Researcher: A methionine on a strand of the target, a sialidase domain-containing protein from the PVC group, meets both a helix and a strand of this minibinder.

Target: MTGFQRVNGHLAKLRDGRVLFSYGDRASDFGKKGLEAMTSADGGETWTEPVRLIDWNGLDGGYPSSVQRADGQILTAYYASTLPGDPPNSYKNYHMAVIVWDPARTFSK

Starting binder: MRIRLRIRNPRDMLAAQRQFLQALLDEDVSDGEQFFMRFNGDGRSVTLYSSDPDRPIEVEVIFDDD

Computed backbone of the complex, before any changes:
């Protein structure tokens, strides 16, 4: 069993050969929902600790897709049911979103 | 930024998502920048904007029949 089969997420190959796994965090009643990511340098046998990419306060969202740009930054697309500033637990503003992030900076924290 | 989406209908979110991502591969984007897109109630246009208030964005939607 590999990590590639365990969650509803997206796998991508980074330019340096690592595997990037991005996924929706459907947190418990006390946490914020959002997206996380982790990488593997050994083909999915071991993984970094997760990093948090984005939070949202709606009830629905996720299903990320990630692609790495030529400059090394990553685009991660997802959907969510709330826009920034919406009341929590709203379903009125379904949308698609993209966050731009730099794995070299984000995973070095 | 100017983006053109070629989709079958307003509910074709995967096709819109793929084309949106493709357009962003070539843009001069900032670390941490967020982009938001949804179809407007008219069923023929989209609202697309960035967390950077100074980024100009124009969107054209072209509907293709199968």
């Amino acid at each position: 069993m590999t990590g590639f089969q365990r969650v509803n997420g997206h796998l991508a190959k980074l330019r340096d050969g690592r595997v990037l796994f991005s996924y929706g965090d459907r947190a418990s009643d006390f946490g914020k929902k959002g997206l996380e990511a982790m990488t593997s340098a050994d083909g999915g046998e071991t993984w970094t600790e997760p990093v948090r990419l984005i939070d949202w306060n709606g009830l629905d969202g996720g299903y990320p897709s990630s692609v790495q740009r030529a400059d090394g930054q990553i685009l991660t697309a997802y959907y969510a049911s709330t826009l920034p500033g919406d009341p929590p637990n709203s379903y009125k503003n379904y949308h698609m979103a993209v966050i731009v992030w730099d794995p070299a900076r984000t995973f070095s924290k | 930024m100017r983006i053109r989406l070629r989709i079958r209908n307003p509910r074709d979110m995967l096709a819109a998502q793929r084309q949106f991502l493709q357009a962003l591969l070539d843009e001069d984007v900032s670390d941490g920048e967020q982009f938001f897109m949804r179809f407007n109630g008219d069923g023929r246009s989209v609202t697309l904007y960035s967390s950077d208030p100074d980024r100009p964005i124009e969107v054209e939607v072209i509907f293709d029949d199968d």

How does the binder sit?

Modeller: Its first helix lies across the target's sheet near that residue, Met96. A loop passes target Arg69 and Arg105, and the binder's second strand pairs with the target's Met96 to Val100. Every structure here is modelled, and every binding verdict is a prediction, not a measurement. Replacements are always in the binder, and each variant is compared with the template, the best design so far.

Researcher: Take L24Y with M37S. Helix residue Leu24 touches target Leu75 and Val98 and hydrogen-bonds to Arg69 through its backbone. Strand residue Met37 rests against target Met96 and pairs with its backbone.

Modeller: Computed binding goes down sharply, and no reliable pose emerges. Tyrosine may crowd the hydrophobic patch, while serine offers little to cover Met96. Either could be responsible.

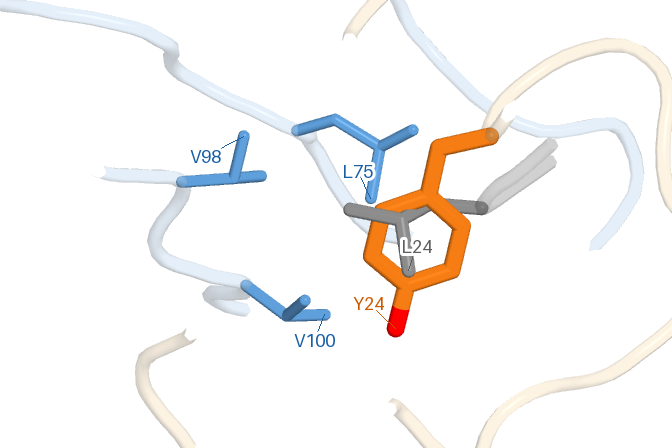
L24Y near target Leu75, Val98 and Val100, with the old side chain gray, the new one orange and target residues blue. Dashes in these pictures mark polar contacts in a single prediction; a bond that most other predictions lack is treated as absent in the text.

Researcher: What about Q17N and M37R? Gln17, in the helix, lies against target Ala77 and Met96, and Met37 also covers Met96.

Modeller: The modelled interaction gets much weaker, leaving the binder's position uncertain. Asparagine shortens the reach from the helix, and arginine brings charge to a nonpolar contact, which is plausibly costly.

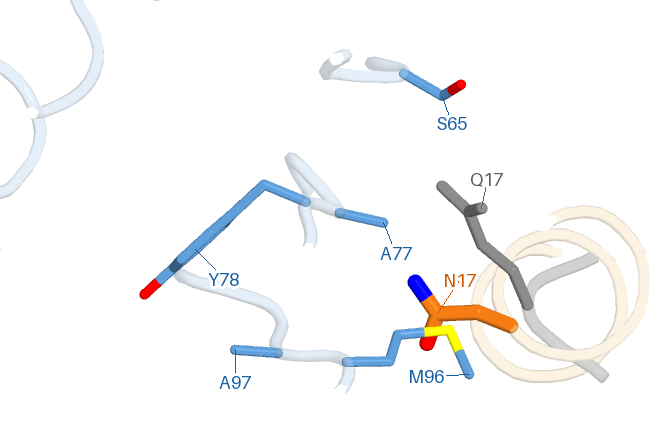
Q17N, laid onto the template's pose, near target Ala77, Tyr78 and Met96.

Researcher: And E33K with M37L? Both positions pair backbones with the target, Glu33 with Val100 and Met37 with the Met96 it leans on.

Modeller: This comes out far behind in the prediction, without a dependable pose. Leucine is hydrophobic but branched, and may fit less well than flexible methionine. The charge reversal at 33 could matter just as much.

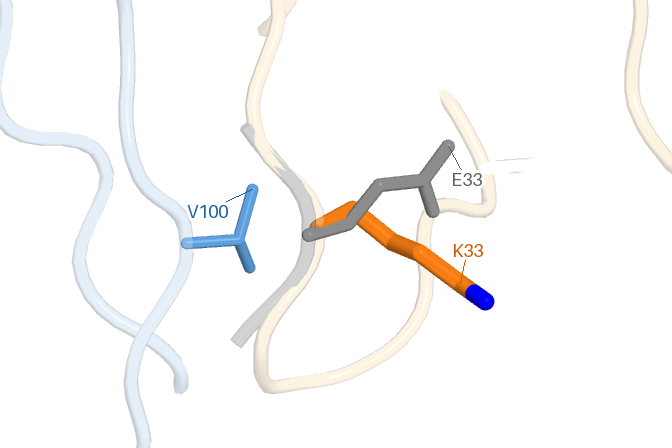
E33K beside target Val100.

Researcher: How do M13R and Q34V fare? Helix residue Met13 touches target Met96, and strand residue Gln34 touches target Ile54 and Ile99.

Modeller: The pair is predicted to strengthen binding and becomes the template. Arg13 and Val34 keep those partners, though binder Phe36 slips off target Ala97. Valine favors strands and suits two isoleucine neighbors, a likely benefit that cannot be separated from the arginine's effect.

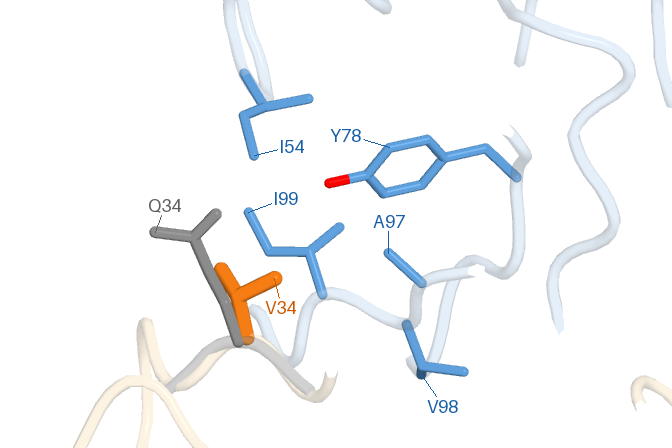
Q34V with target Ile54, Val98 and Ile99.

Researcher: Next come F36W and F39N, both in the strand. Phe36 sits against target Leu83, Pro84 and His95, while Phe39 has no lasting target contact.

Modeller: Computed binding goes down. Trp36 keeps those neighbors and adds target Ala97, and Asn39 stays clear, so the contacts don't explain the drop. Losing Phe39 might disturb the binder's own packing.

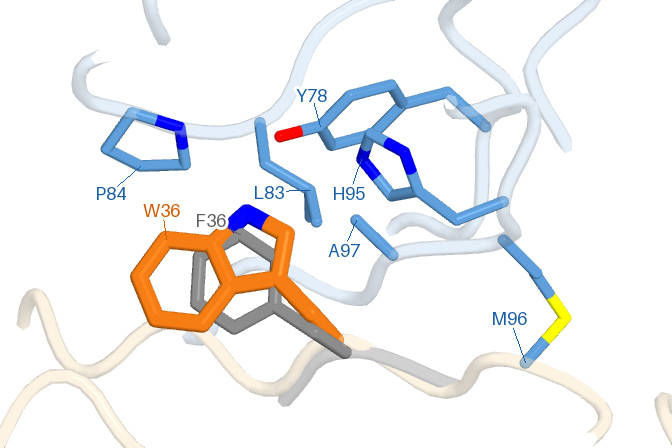
F36W among target Leu83, Pro84, His95 and Ala97.

Researcher: Consider L25W and E27W. Leu25, in the helix, touches target Val67, Arg69 and Leu75. Both it and loop residue Glu27 hydrogen-bond to Arg69 through their backbones.

Modeller: They are computed to be strongly unfavorable. The backbone bonds survive, but Trp25 trades target Leu75 for Gln68. The bulky ring may not settle where leucine does, and replacing Glu27 removes a negative charge near the arginine.

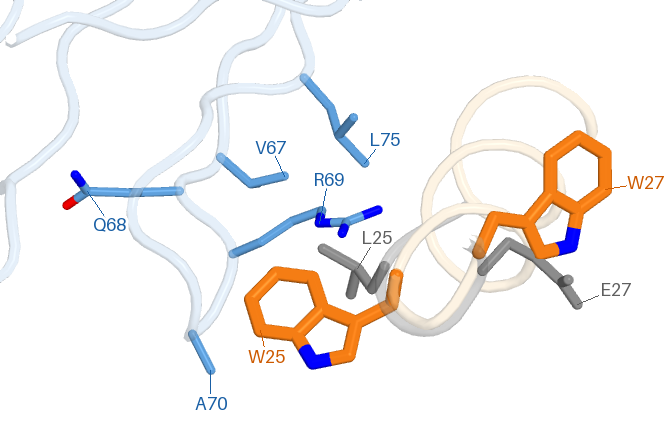
L25W and E27W near target Val67, Gln68, Arg69 and Leu75.

Researcher: What happens with L21M and D31N? Helix residue Leu21 contacts target Val67, Leu75 and Val98. Loop residue Asp31 forms a salt bridge with target Arg105 and a hydrogen bond to the Asp102 backbone.

Modeller: Predicted binding is about level, so the template stays. Met21 covers target Leu75, Ala77 and Val98. Asn31 gives up the salt bridge, but still touches Arg105 and hydrogen-bonds to target Gln73. These similar side chains seem to find comparable contacts.

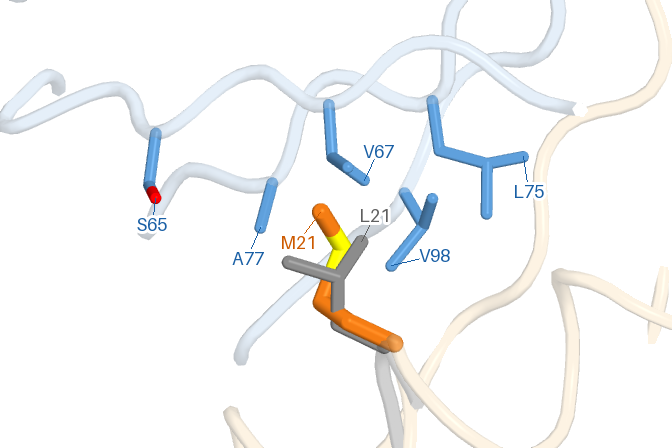
L21M with target Val67, Leu75, Ala77 and Val98.

Researcher: And S30I with D31S, in the loop? Ser30 only grazes target Gln73 and Val100, while Asp31 engages target Asp102 and Arg105.

Modeller: The modelled interaction gets far weaker. Ile30 remains peripheral, Ser31 has only a backbone hydrogen bond to Gln73, and binder Leu24 loses target Leu75. Serine may be too short to reach Arg105 as asparagine can, though isoleucine could also distort the loop.

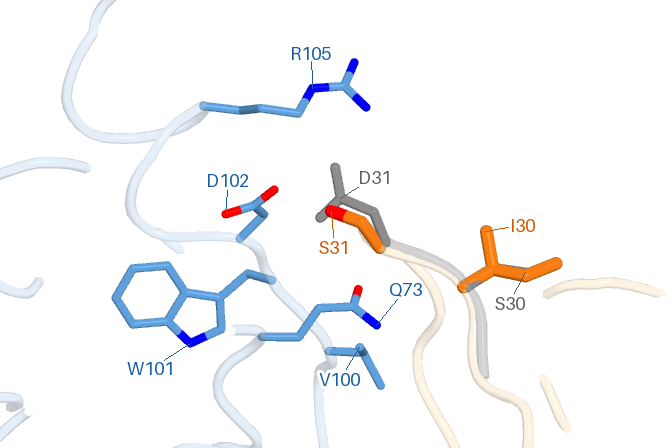
D31S and S30I near target Gln73, Val100, Asp102 and Arg105.

Researcher: What of V29Y and M37Y? Val29, in the loop, nestles against target Arg69 and Val100, and Met37 lies on target Met96.

Modeller: These are predicted to weaken binding greatly, and the complex has no trustworthy arrangement. Either ring could be too large. Every replacement of Met37 accompanies an unresolved pose, which suggests that its particular shape matters, although none is made alone.

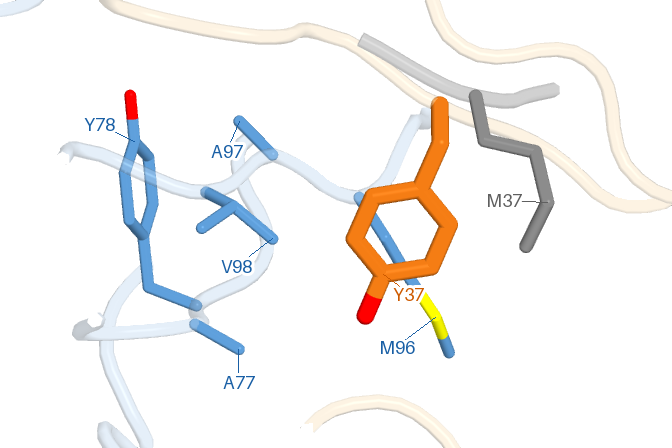
M37Y near target Ala77, Met96 and Val98.

Researcher: Take F20L with R38I. Phe20, in the helix, contacts target Val98, and Arg38, in the strand, contacts target His95.

Modeller: The variant comes out ahead in the prediction and becomes the template. Leu20 touches target Met96 as well as Val98, Ile38 meets target Leu83 instead of His95, and binder Phe36 regains Ala97. Both aliphatic side chains find hydrophobic partners, so either may contribute.

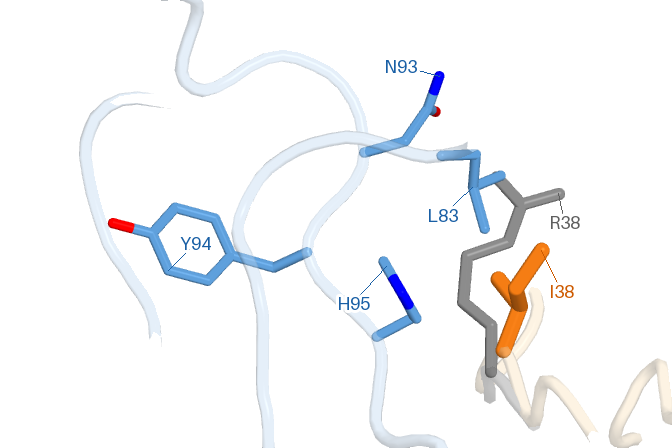
R38I near target Leu83, Tyr94 and His95.

Researcher: How about V29L and E33S? Val29 touches target Arg69 and Val100, and Glu33 pairs with the Val100 backbone.

Modeller: Computed binding goes down steeply. Leu29 keeps its neighbors and adds a backbone bond to target Gln73, while Ser33 stays paired and rests on Val100. Binder Leu25 no longer leans on Arg69, hinting at a displaced loop, but the contacts hardly explain so large a loss.

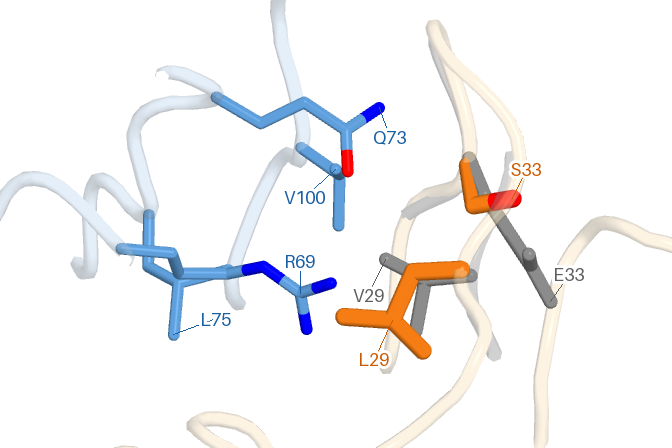
V29L and E33S with target Arg69, Gln73, Leu75 and Val100.

Researcher: Now L14V and Q19D, in the helix. Neither Leu14 nor Gln19 has a persistent contact with the target.

Modeller: The modelled interaction gets stronger, and both replacements enter the template. Val14 touches target Tyr63 and Tyr79, while Asp19 makes no steady contact. Binder Arg13 now lies against target Tyr79, Tyr94 and Met96. Further along, binder Leu21 loses Val98, and Leu24 loses Leu75 and its bond to Arg69. The helix seems to shift toward the tyrosines, perhaps because the smaller valine lets it approach.

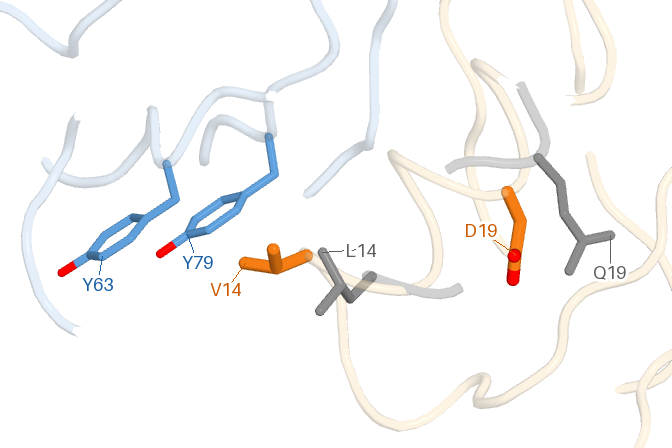
L14V near target Tyr63 and Tyr79, with the old binder laid onto the new pose.

Researcher: What do Q17G and S30D do? Gln17 now hydrogen-bonds to the backbones of target Tyr63 and Tyr79 and touches Ala77, Tyr78, Tyr79 and Met96. Ser30 just brushes target Gln73 and Val100.

Modeller: Computed binding is essentially unchanged, and the template stands. Gly17 only skims target Ala77, Met96 and Val98, and Asp30 stays marginal. Binder Ala16 gains Met96 and Phe36 gains Ala97, which may offset the lost glutamine contacts.

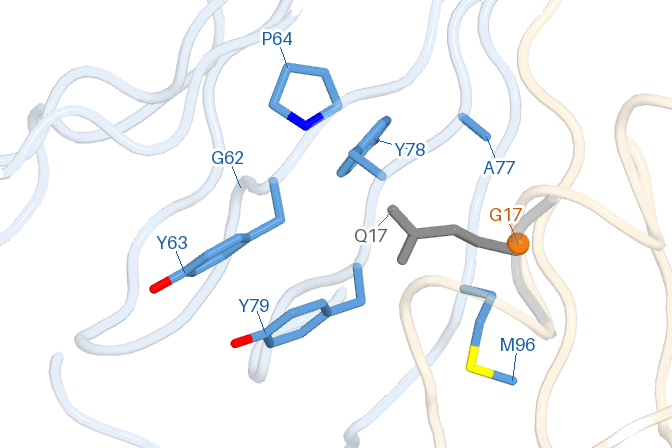
Q17G among target Tyr63, Ala77, Tyr78, Tyr79 and Met96.

Researcher: And L24Q with V29T? In this template, Leu24 rests on target Val98 and Val29 on target Val100.

Modeller: The pair is computed to be very unfavorable, with no credible pose. Both replacements put polar groups against valines, where they would probably shed water without finding hydrogen-bond partners.

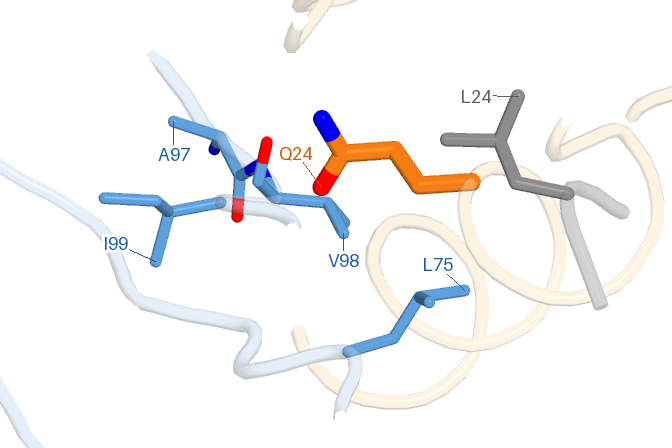
L24Q, laid onto the template's pose, near target Leu75 and Val98.

Researcher: Consider R13P with Q17G. Arg13 touches target Tyr79, Tyr94 and Met96, and Gln17 has its hydrogen bonds and packing around target Tyr63 and Tyr79.

Modeller: Predicted binding holds roughly steady, so neither is kept. Pro13 retains the arginine's partners, suggesting that packing matters more than charge there. Gly17 again makes only glancing contact, while binder Leu25 gains target Leu75 and Leu20 loses Ala97. The glutamine's hydrogen bonds appear dispensable.

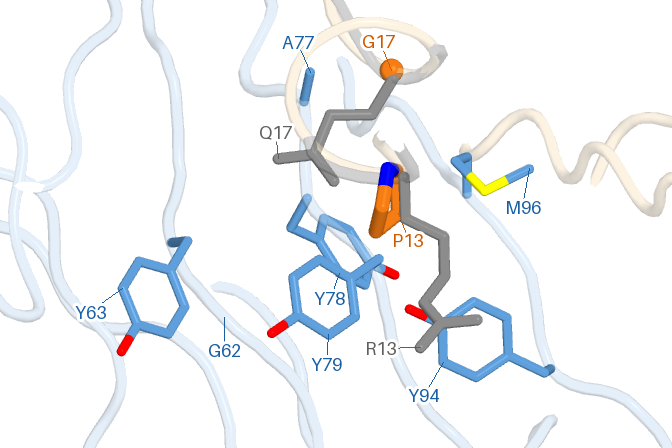
Q17G and R13P near target Tyr63, Tyr79, Tyr94 and Met96.

Researcher: What about L20F and V29L? Leu20 contacts target Ala97 and Val98, and Val29 contacts target Val100.

Modeller: They are predicted to weaken binding, and the template stays. Phe20 touches target Met96 and Val98, and Leu29 adds Arg69. However, binder Arg13 loses Tyr94 and Met96, and Val14 loses Tyr79. Extra bulk at either position may lever the helix away from the tyrosines.

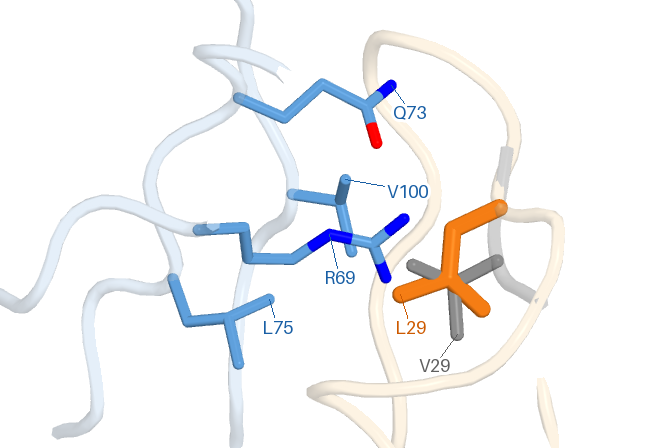
V29L with target Arg69, Gln73, Leu75 and Val100.

Researcher: Which design is best overall?

Modeller: The one carrying M13R, L14V, Q19D, F20L, Q34V and R38I. It comes out far ahead of the start in the prediction, with a confidently modelled interface.

Final binder: MRIRLRIRNPRDRVAAQRDLLQALLDEDVSDGEVFFMIFNGDGRSVTLYSSDPDRPIEVEVIFDDD

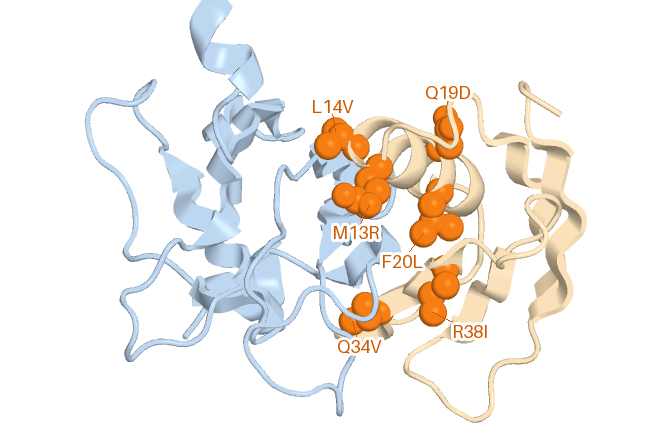
The final complex, with the target pale blue, the binder pale orange and side chains that differ from the start as orange spheres.

Researcher: What does this target want from a binder?

Modeller: The predictions favor a strand paired with target Met96 to Val100, beside a helix covering the hydrophobic sheet. On the binder's strand, they favor valine at 34 against target Ile54 and Ile99, phenylalanine at 36 against Leu83, Pro84 and His95, and methionine at 37 against Met96. Isoleucine at 38 accompanies a predicted gain but has no steady contact in the final model.

On the binder's helix, they favor side chains at 13 and 14 that fit against the target's tyrosines, and leucine-sized hydrophobic residues at 20, 21, 24 and 25 over target Val67, Leu75 and Val98. Position 17 tolerates glycine. The binder's loop does best with valine at 29 on target Val100, and aspartate or asparagine at 31 reaching target Arg105.

They argue against large rings at 24, 25 and 29, polar groups facing the target's valines, and replacing binder Glu33 or Met37. Because every variant pairs two replacements, each single-position preference remains an inference.